How does a small protein grip a surface that mixes backbone hydrogen-bonding groups, greasy side chains and acidic loops? It must pay for the water it displaces by pairing polar groups and fitting nonpolar ones together. Here the surface belongs to an IS200/IS605 family transposase from Planctomycetota, and the binder is a 72-residue miniprotein.

Target sequence, possibly one domain of the protein: MYLLTLRRIFTVPQSLAQLYIHLVFTTNQRTPFLADAAFRNHTHRYLAGVCKNQGSPAISIGGTEDHVHTLLRLGKTSSISELVRELKRDSSKWIKEENPQLEHFHWQQGYGAFSISPSHVNAIKSYISTQEEHHRKESFQDEFRRLCTKYGVELDERYAWD

Starting binder: MTRREAMEAAFEEVLRLIAEKGRPDFLVLLIVNEDGNHAIPRPRADADRPGPSQRFDDADAFLAKARELLAR

Predicted complex (target, then binder):
């Protein structure tokens, strides 16, 4: 009886809302390191493994030859900045080991992160899953502008990227 | 603590507040690049009225504004 009471006392509260994050990052200088679709898909699976191991499982990962989109369910004790560092460090090492032709691979410094309303999760998942179908030559800056429009955020020219 | 680390910490604190206050429709955006670190807090009430979003490059200013908006 006391053990059941003590477990109830030590249970973490379930009152916190579940958070979803849409994370975007690019290859260095947007070099098309991930042009090969089979290897790109393998890389996305590797990134999903890192997300899961860090307590923030990926709902969807997609992208093109020069950038990655990740929709994840943020763990209650997870740090986005730490997750991004682990994603970039681990995947860069793995990519070079798996594909010696990419010995110069690295990610660009920086990233974008958007908090996602639960009501938008399916729309963002669909957006991510169609990235490869469009065969896009879009810059990170242009995609970021489209994402801001999608989220109802109007960019002012005073917010110039540089 | 670097300016980037300060902005990342502020962004993560805003995420914590969103979860704690049950405001998952509160939008917050973080951009980190070589030229700077920028954050944009946007409450749900503004989602249907497109307009310039207030952009912050100072972590304390961003956090203060986000706390103000979340208190509404």
């Amino acid at each position: 009886m006391y053990l059941l009471t003590l477990r109830r006392i030590f249970t973490v509260p379930q009152s916190l809302a579940q958070l979803y994050i849409h994370l975007v990052f690019t290859t260095n200088q947007r070099t098309p390191f991930l042009a090969d679709a089979a290897f790109r898909n393998h890389t996305h699976r590797y990134l999903a493994g890192v997300c899961k191991n860090q307590g923030s499982p990926a709902i969807s990962i997609g992208g093109t030859e020069d950038h990655v989109h990740t929709l994840l369910r943020l763990g209650k004790t997870s740090s986005i900045s730490e997750l991004v560092r682990e994603l970039k460090r681990d995947s860069s090492k793995w990519i070079k080991e798996e594909n010696p032709q990419l010995e110069h691979f690295h990610w660009q410094q920086g990233y974008g992160a958007f908090s996602i309303s639960p009501s938008h999760v399916n729309a963002i998942k669909s957006y991510i899953s169609t990235q490869e179908e469009h065969h896009r030559k879009e810059s990170f800056q242009d995609e970021f502008r489209r994402l801001c429009t999608k989220y109802g955020v109007e960019l002012d020219e005073r917010y110039a990227w540089d | 603590m670097t300016r980037r680390e300060a902005m990342e910490a502020a962004f993560e604190e805003v995420l914590r507040l969103i979860a704690e206050k049950g405001r998952p429709d509160f939008l917050v955006l973080l951009i980190v690049n070589e030229d700077g670190n920028h954050a944009i807090p946007r409450p749900r009430a503004d989602a249907d009225r497109p307009g310039p979003s207030q952009r912050f490059d100072d972590a304390d200013a961003f956090l203060a504004k986000a706390r103000e908006l979340l208190a509404r």

Every structure and binding effect below, however reasonable it looks, is computed and not measured. Each round edits the parent, the best design so far.

## Round 1

What does F11I/A19G/G51L, in the binder's first helix and a loop, do?

Result: The variant scores far below the parent, and no reliable complex emerges. In the parent, Phe11 packs against target Ala113, Ala19 touches target Leu19 and shares a backbone hydrogen bond with Ala17, and Gly51 grazes target Glu154. Smaller helix residues may weaken the packing, but the three effects cannot be separated.

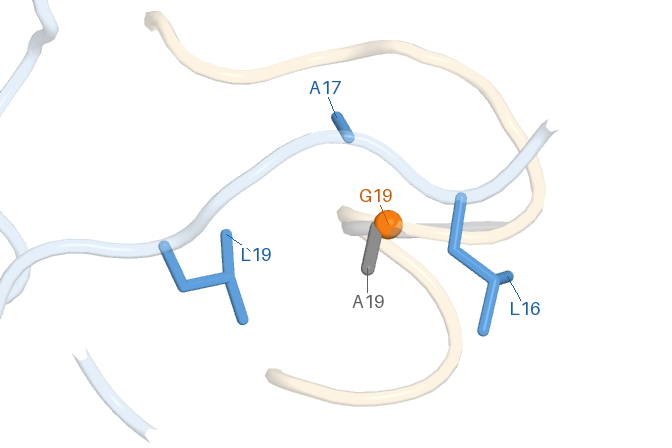
A19G overlaid on the parent's pose near Leu16, Ala17 and Leu19, with the old side chain gray, the new orange and target residues blue. These views use one predicted model apiece and draw its polar contacts as dashes; the text follows the consensus of the predictions, so the two can differ.

## Round 2

How does the binder respond to E12K/L15E/D35E?

Result: It is predicted to bind far worse, with its placement uncertain. The parent's Glu12 hydrogen-bonds to the backbone of target Ile80 and Ser81, while Leu15 rests on target Leu19 and Ile21. Reversing the first residue's charge and making the second acidic could each be costly. Position 35, near target Asp162, stays negative.

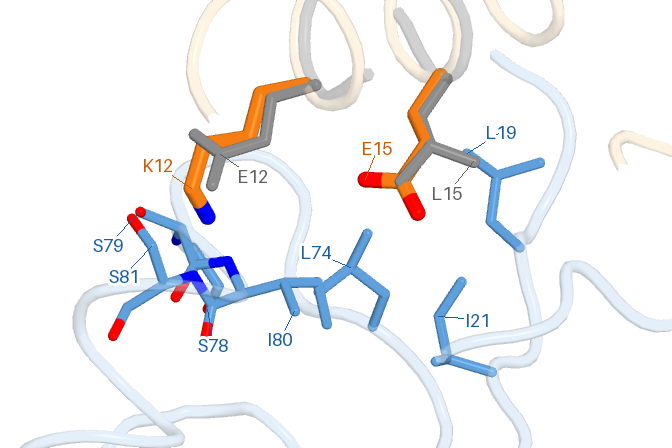
L15E and E12K overlaid on the parent's pose near target Leu19, Ile21, Ser79, Ile80 and Ser81.

## Round 3

What follows from P24M/V28H/G51N, in two loops and the first strand?

Result: The calculation strongly disfavors it and finds no dependable pose. The parent's Pro24 packs against target Pro118, and Val28 hydrogen-bonds through its backbone to target Ser115. Losing proline's rigidity or valine's strand preference might disturb that pairing, though no edit is isolated.

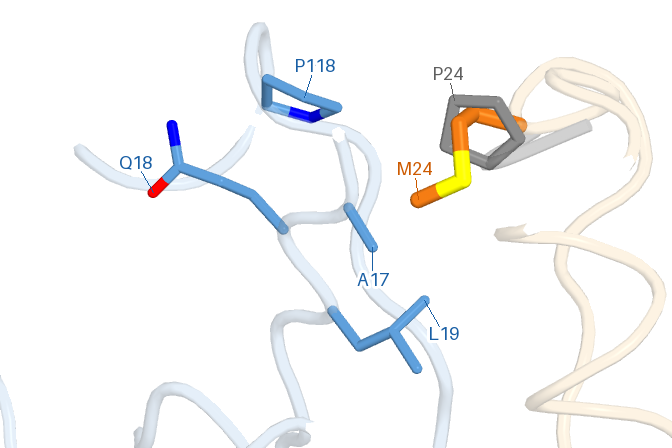
P24M near target Gln18, Leu19 and Pro118.

## Round 4

What is the effect of L15G alone, in the first helix?

Result: The edit is predicted to be severely damaging, leaving no trustworthy complex. Glycine removes the side chain that covers target Leu19 and Ile21, and it also makes helices less stable. Together with round 2, this suggests that position 15 needs nonpolar bulk.

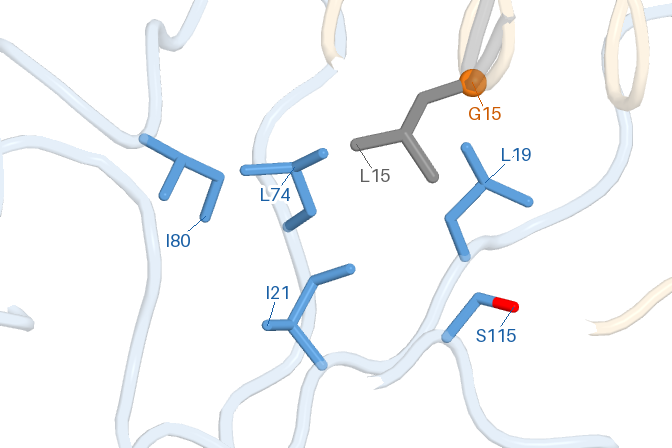
L15G overlaid on the parent's pose near target Leu19, Ile21 and Ile80.

## Round 5

How do the loop edits P50L/G51D/Q54S fare?

Result: They score far below the parent, and the pose is unresolved. The parent's Pro50 and Gly51 only brush target Glu154, and Gln54 has no lasting partner, so lost contacts explain little. Proline and glycine may instead set the loop's shape; every variant replacing Gly51 does badly, though always with other edits.

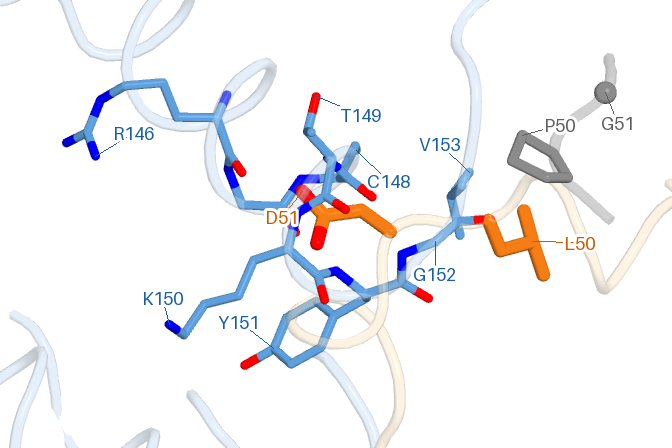
P50L and G51D overlaid on the parent's pose near target Lys150, Tyr151, Gly152 and Val153.

## Round 6

What happens with D35P, in the loop after the first strand?

Result: Predicted binding is worse. The edit removes a negative charge near target Asp162, but proline merely grazes target Tyr159. The binder shifts, and Phe26 loses its backbone hydrogen bond to target Ser115. Proline's constrained backbone may cost more than the relief from repulsion repays.

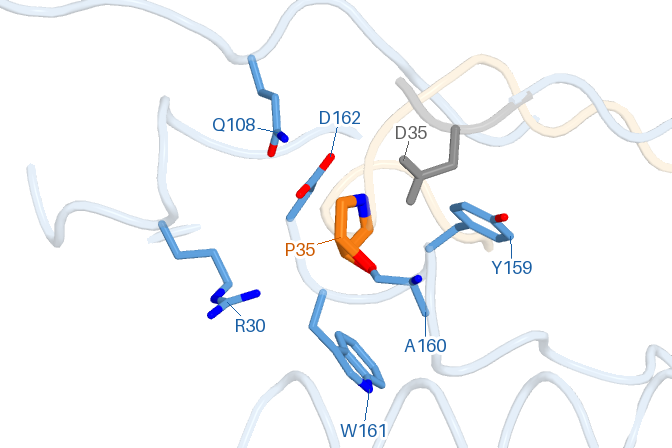
D35P, with the old binder overlaid on the new pose, near target Tyr159, Trp161 and Asp162.

## Round 7

How does D35K compare in the same loop?

Result: It scores above the parent and is carried forward. Lys35 packs against target Trp161 and hydrogen-bonds to its backbone. The pose shifts, bringing binder His38 onto target Tyr159 and Ile40 onto target Val153. A flexible, positive side chain plausibly suits the neighborhood of Asp162 better than an acid or a rigid ring.

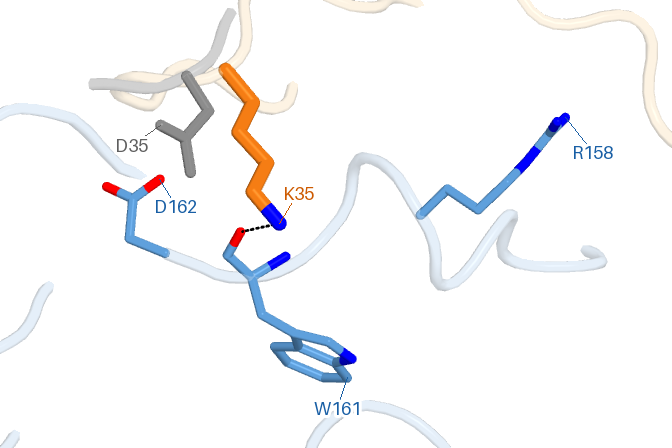
D35K near target Arg158, Trp161 and Asp162.

## Round 8

What does I31V change in the first strand?

Result: The edit is predicted to be tolerated, with no clear gain, so the parent stays. Valine, one carbon smaller, still meets target Phe144. Binder Leu29 gains contact with target Val153, while Lys35 stops packing on Trp161. Isoleucine's extra carbon appears dispensable.

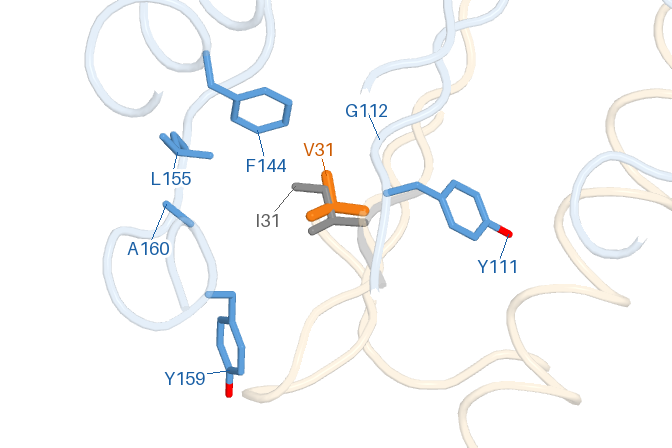
I31V near target Tyr111, Phe144 and Tyr159.

## Round 9

What comes of E8W in the first helix?

Result: The design is predicted to bind much worse. Glu8 touches target Ser81 and hydrogen-bonds to Tyr111; tryptophan does both and also packs against Ile80, Tyr111 and Ala113. However, binder Leu30 and Val32 lose their packing on Tyr111, and Val32 on Gly110. The large ring seems to win its contacts at the strand's expense.

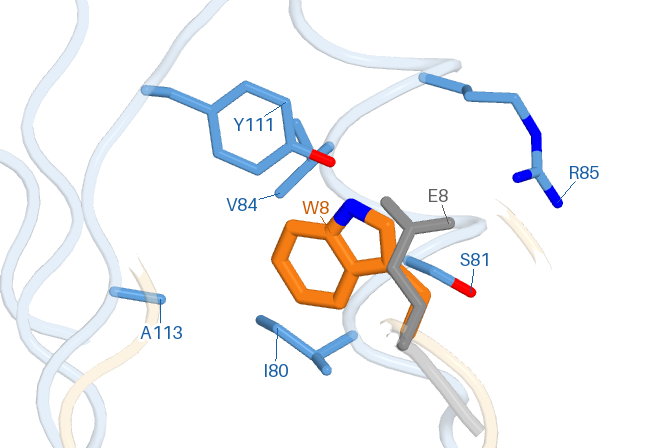
E8W near target Ile80, Ser81, Tyr111 and Ala113.

## Round 10

How is R42H received in the second strand?

Result: It scores about level with the parent and is not kept. Like arginine, histidine touches target Gly152 and hydrogen-bonds to its backbone, suggesting that a donor matters more than a full charge. Lys35 loses both its contacts with target Trp161 at no evident cost.

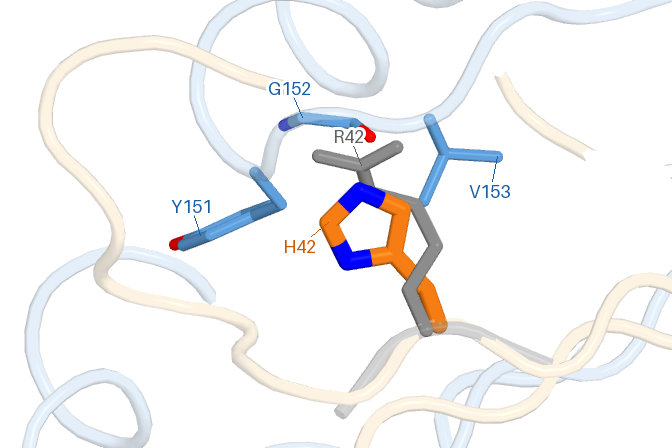
R42H near target Tyr151, Gly152 and Val153.

## Round 11

What does E12D/I31K/A47Y do across helix, strand and loop?

Result: The calculation favors it, and it becomes the parent. Asp12 keeps hydrogen bonds to target Ser79 and the Ile80 backbone but loses the one to Ser81. Lys31 still packs on target Phe144, presumably through its hydrocarbon stem. Tyr47 reaches target His120, whereas alanine only skimmed Tyr151 and Gly152.

Elsewhere, binder Arg4 bonds to the backbone of target Gln109, Phe11 gains Ile80, and Lys35 moves from Trp161 to Asp162. No single edit can take the credit.

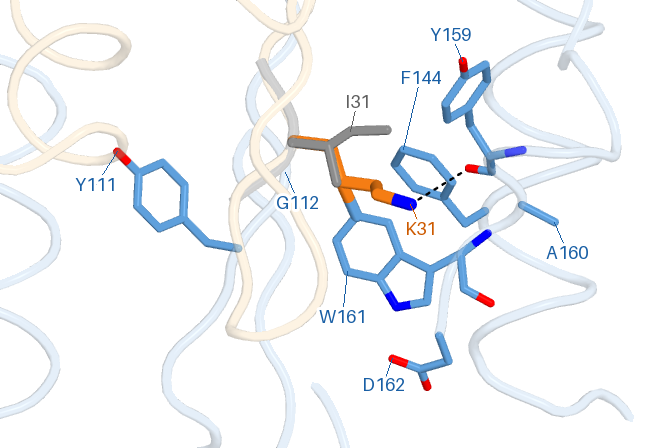
I31K near target Phe144, Tyr159, Trp161 and Asp162.

## Round 12

What does P24S do alone, in the loop after the first helix?

Result: This variant scores below the parent. Serine still touches target Pro118, and salt bridges form from binder Lys35 to target Asp162 and from Arg55 to Asp156. Yet Tyr47 leaves target His120, and Arg55 stops packing on Tyr159. Proline may hold the binder in a shape that supports this distant packing.

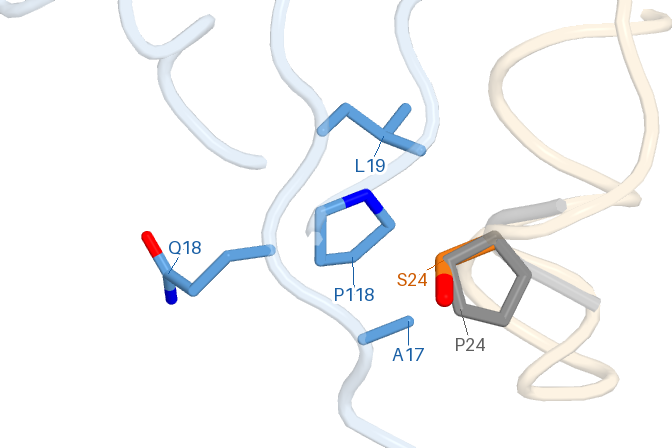
P24S near target Gln18, Leu19 and Pro118.

## Round 13

Where does E8L/L29N/G36S leave the design?

Result: It is heavily disfavored by the calculation, with no convincing binding arrangement. Leucine cannot form Glu8's hydrogen bond to target Tyr111, and asparagine makes polar a position that packs against target Phe114. Gly36 has no steady target contact but could influence folding. The blame cannot be apportioned.

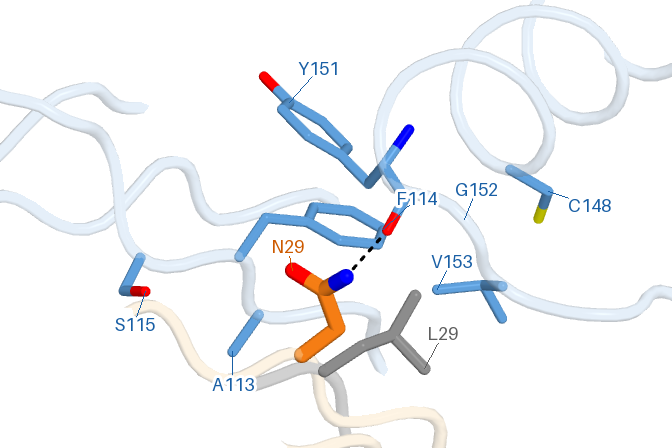
L29N near target Phe114, Tyr151 and Val153.

## Round 14

How does the combination E8L/P24S/L29N behave?

Result: Binding is predicted to be far worse. Leu8 keeps target Ser81 but loses Tyr111, while Ser24 stays against target Pro118. Asn29 touches target Phe114 and Val153 and hydrogen-bonds to the Tyr151 backbone. Binder Arg4 and Phe26 lose their bonds to Gln109 and Ser115. The drop exceeds that of P24S alone, implicating one or both of the other edits.

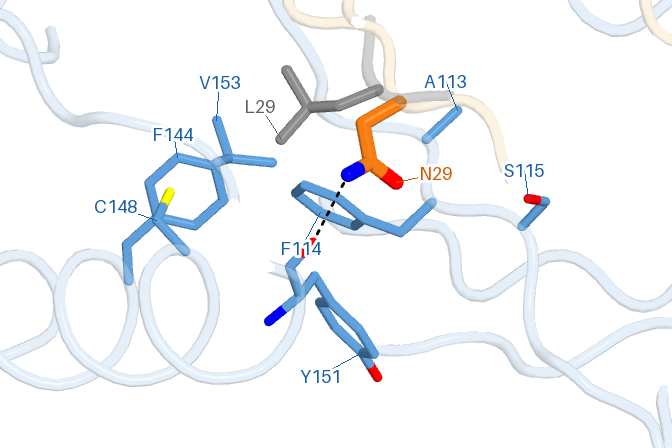
L29N near target Phe114, Phe144, Tyr151 and Val153.

## Round 15

What is the effect of E8V by itself?

Result: It is predicted to be damaging. Valine touches target Ser81 but gives up both packing and hydrogen bonding with Tyr111. New hydrogen bonds from binder Asp12 to Ser81 and from Asn33 to Asp162 do not compensate. Read alongside the tryptophan and leucine variants, this suggests that position 8 needs a slender side chain with a polar tip.

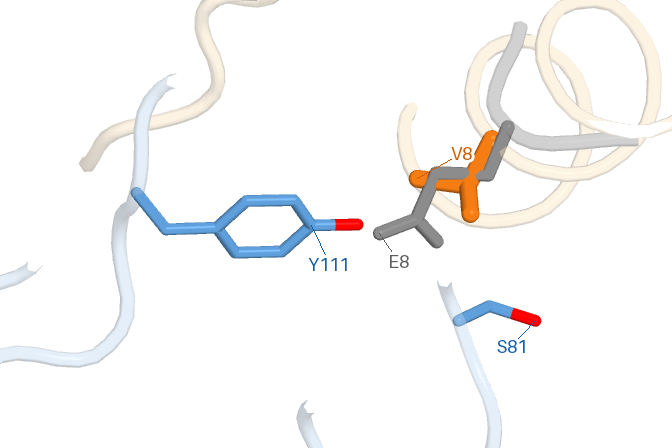
E8V near target Ser81 and Tyr111.

## Round 16

What happens with P24S/V28A/L29N, in the first strand and the loop before it?

Result: The variant scores far below the parent and has no credible pose. In the parent, these positions meet target Pro118, Ser115 and Phe114, respectively. Alanine and asparagine both favor strands less than the residues they replace, so the backbone pairing may suffer, though neither edit is tested alone.

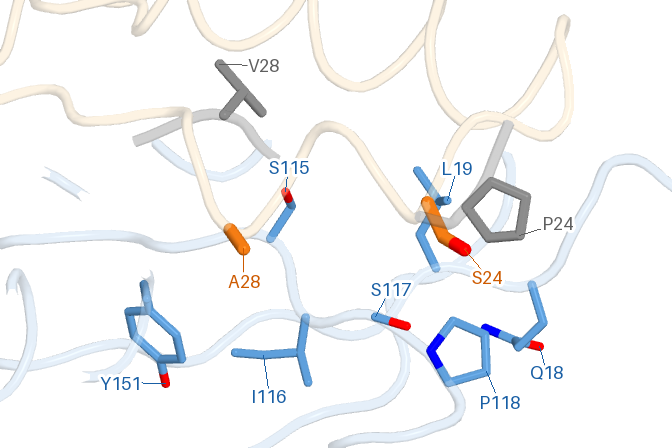
P24S and V28A overlaid on the parent's pose near target Ser115, Ser117 and Pro118.

## What the target wants

The best design, from round 11, carries E12D/I31K/D35K/A47Y. It scores above the start and has a confidently predicted interface.

Final binder: MTRREAMEAAFDEVLRLIAEKGRPDFLVLLKVNEKGNHAIPRPRADYDRPGPSQRFDDADAFLAKARELLAR

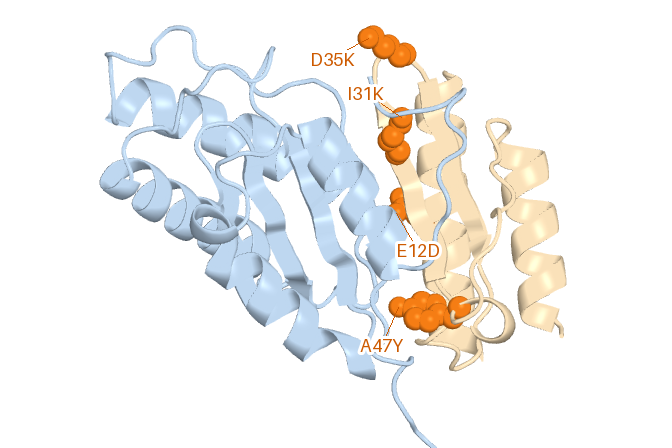
The final complex, with the target pale blue, the binder pale orange and side chains that differ from the start as orange spheres.

The predictions favor a binder strand whose Val28, Leu30 and Val32 pair through the backbone with target Ser115, Ala113 and Tyr111, with nonpolar Leu29 against Phe114. Position 31 accepts several side chains that offer hydrocarbon to Phe144. The helix works best with Leu15 covering target Leu19 and Ile21, Phe11 against Ile80 and Ala113, Glu8 bonding to Tyr111, and an acid at 12 beside Ser79.

At the edges, the calculation prefers Pro24 against target Pro118 and lysine at 35 near Asp162, and it accepts either arginine or histidine as the donor to Gly152. Tyr47 against His120 is promising but untested alone.

The predictions argue against stripping Leu15, putting bulky or purely nonpolar residues at 8, and placing proline at 35. Less certainly, they discourage weakening the strand or replacing Gly51. Added contacts appear to help only when the existing fit survives.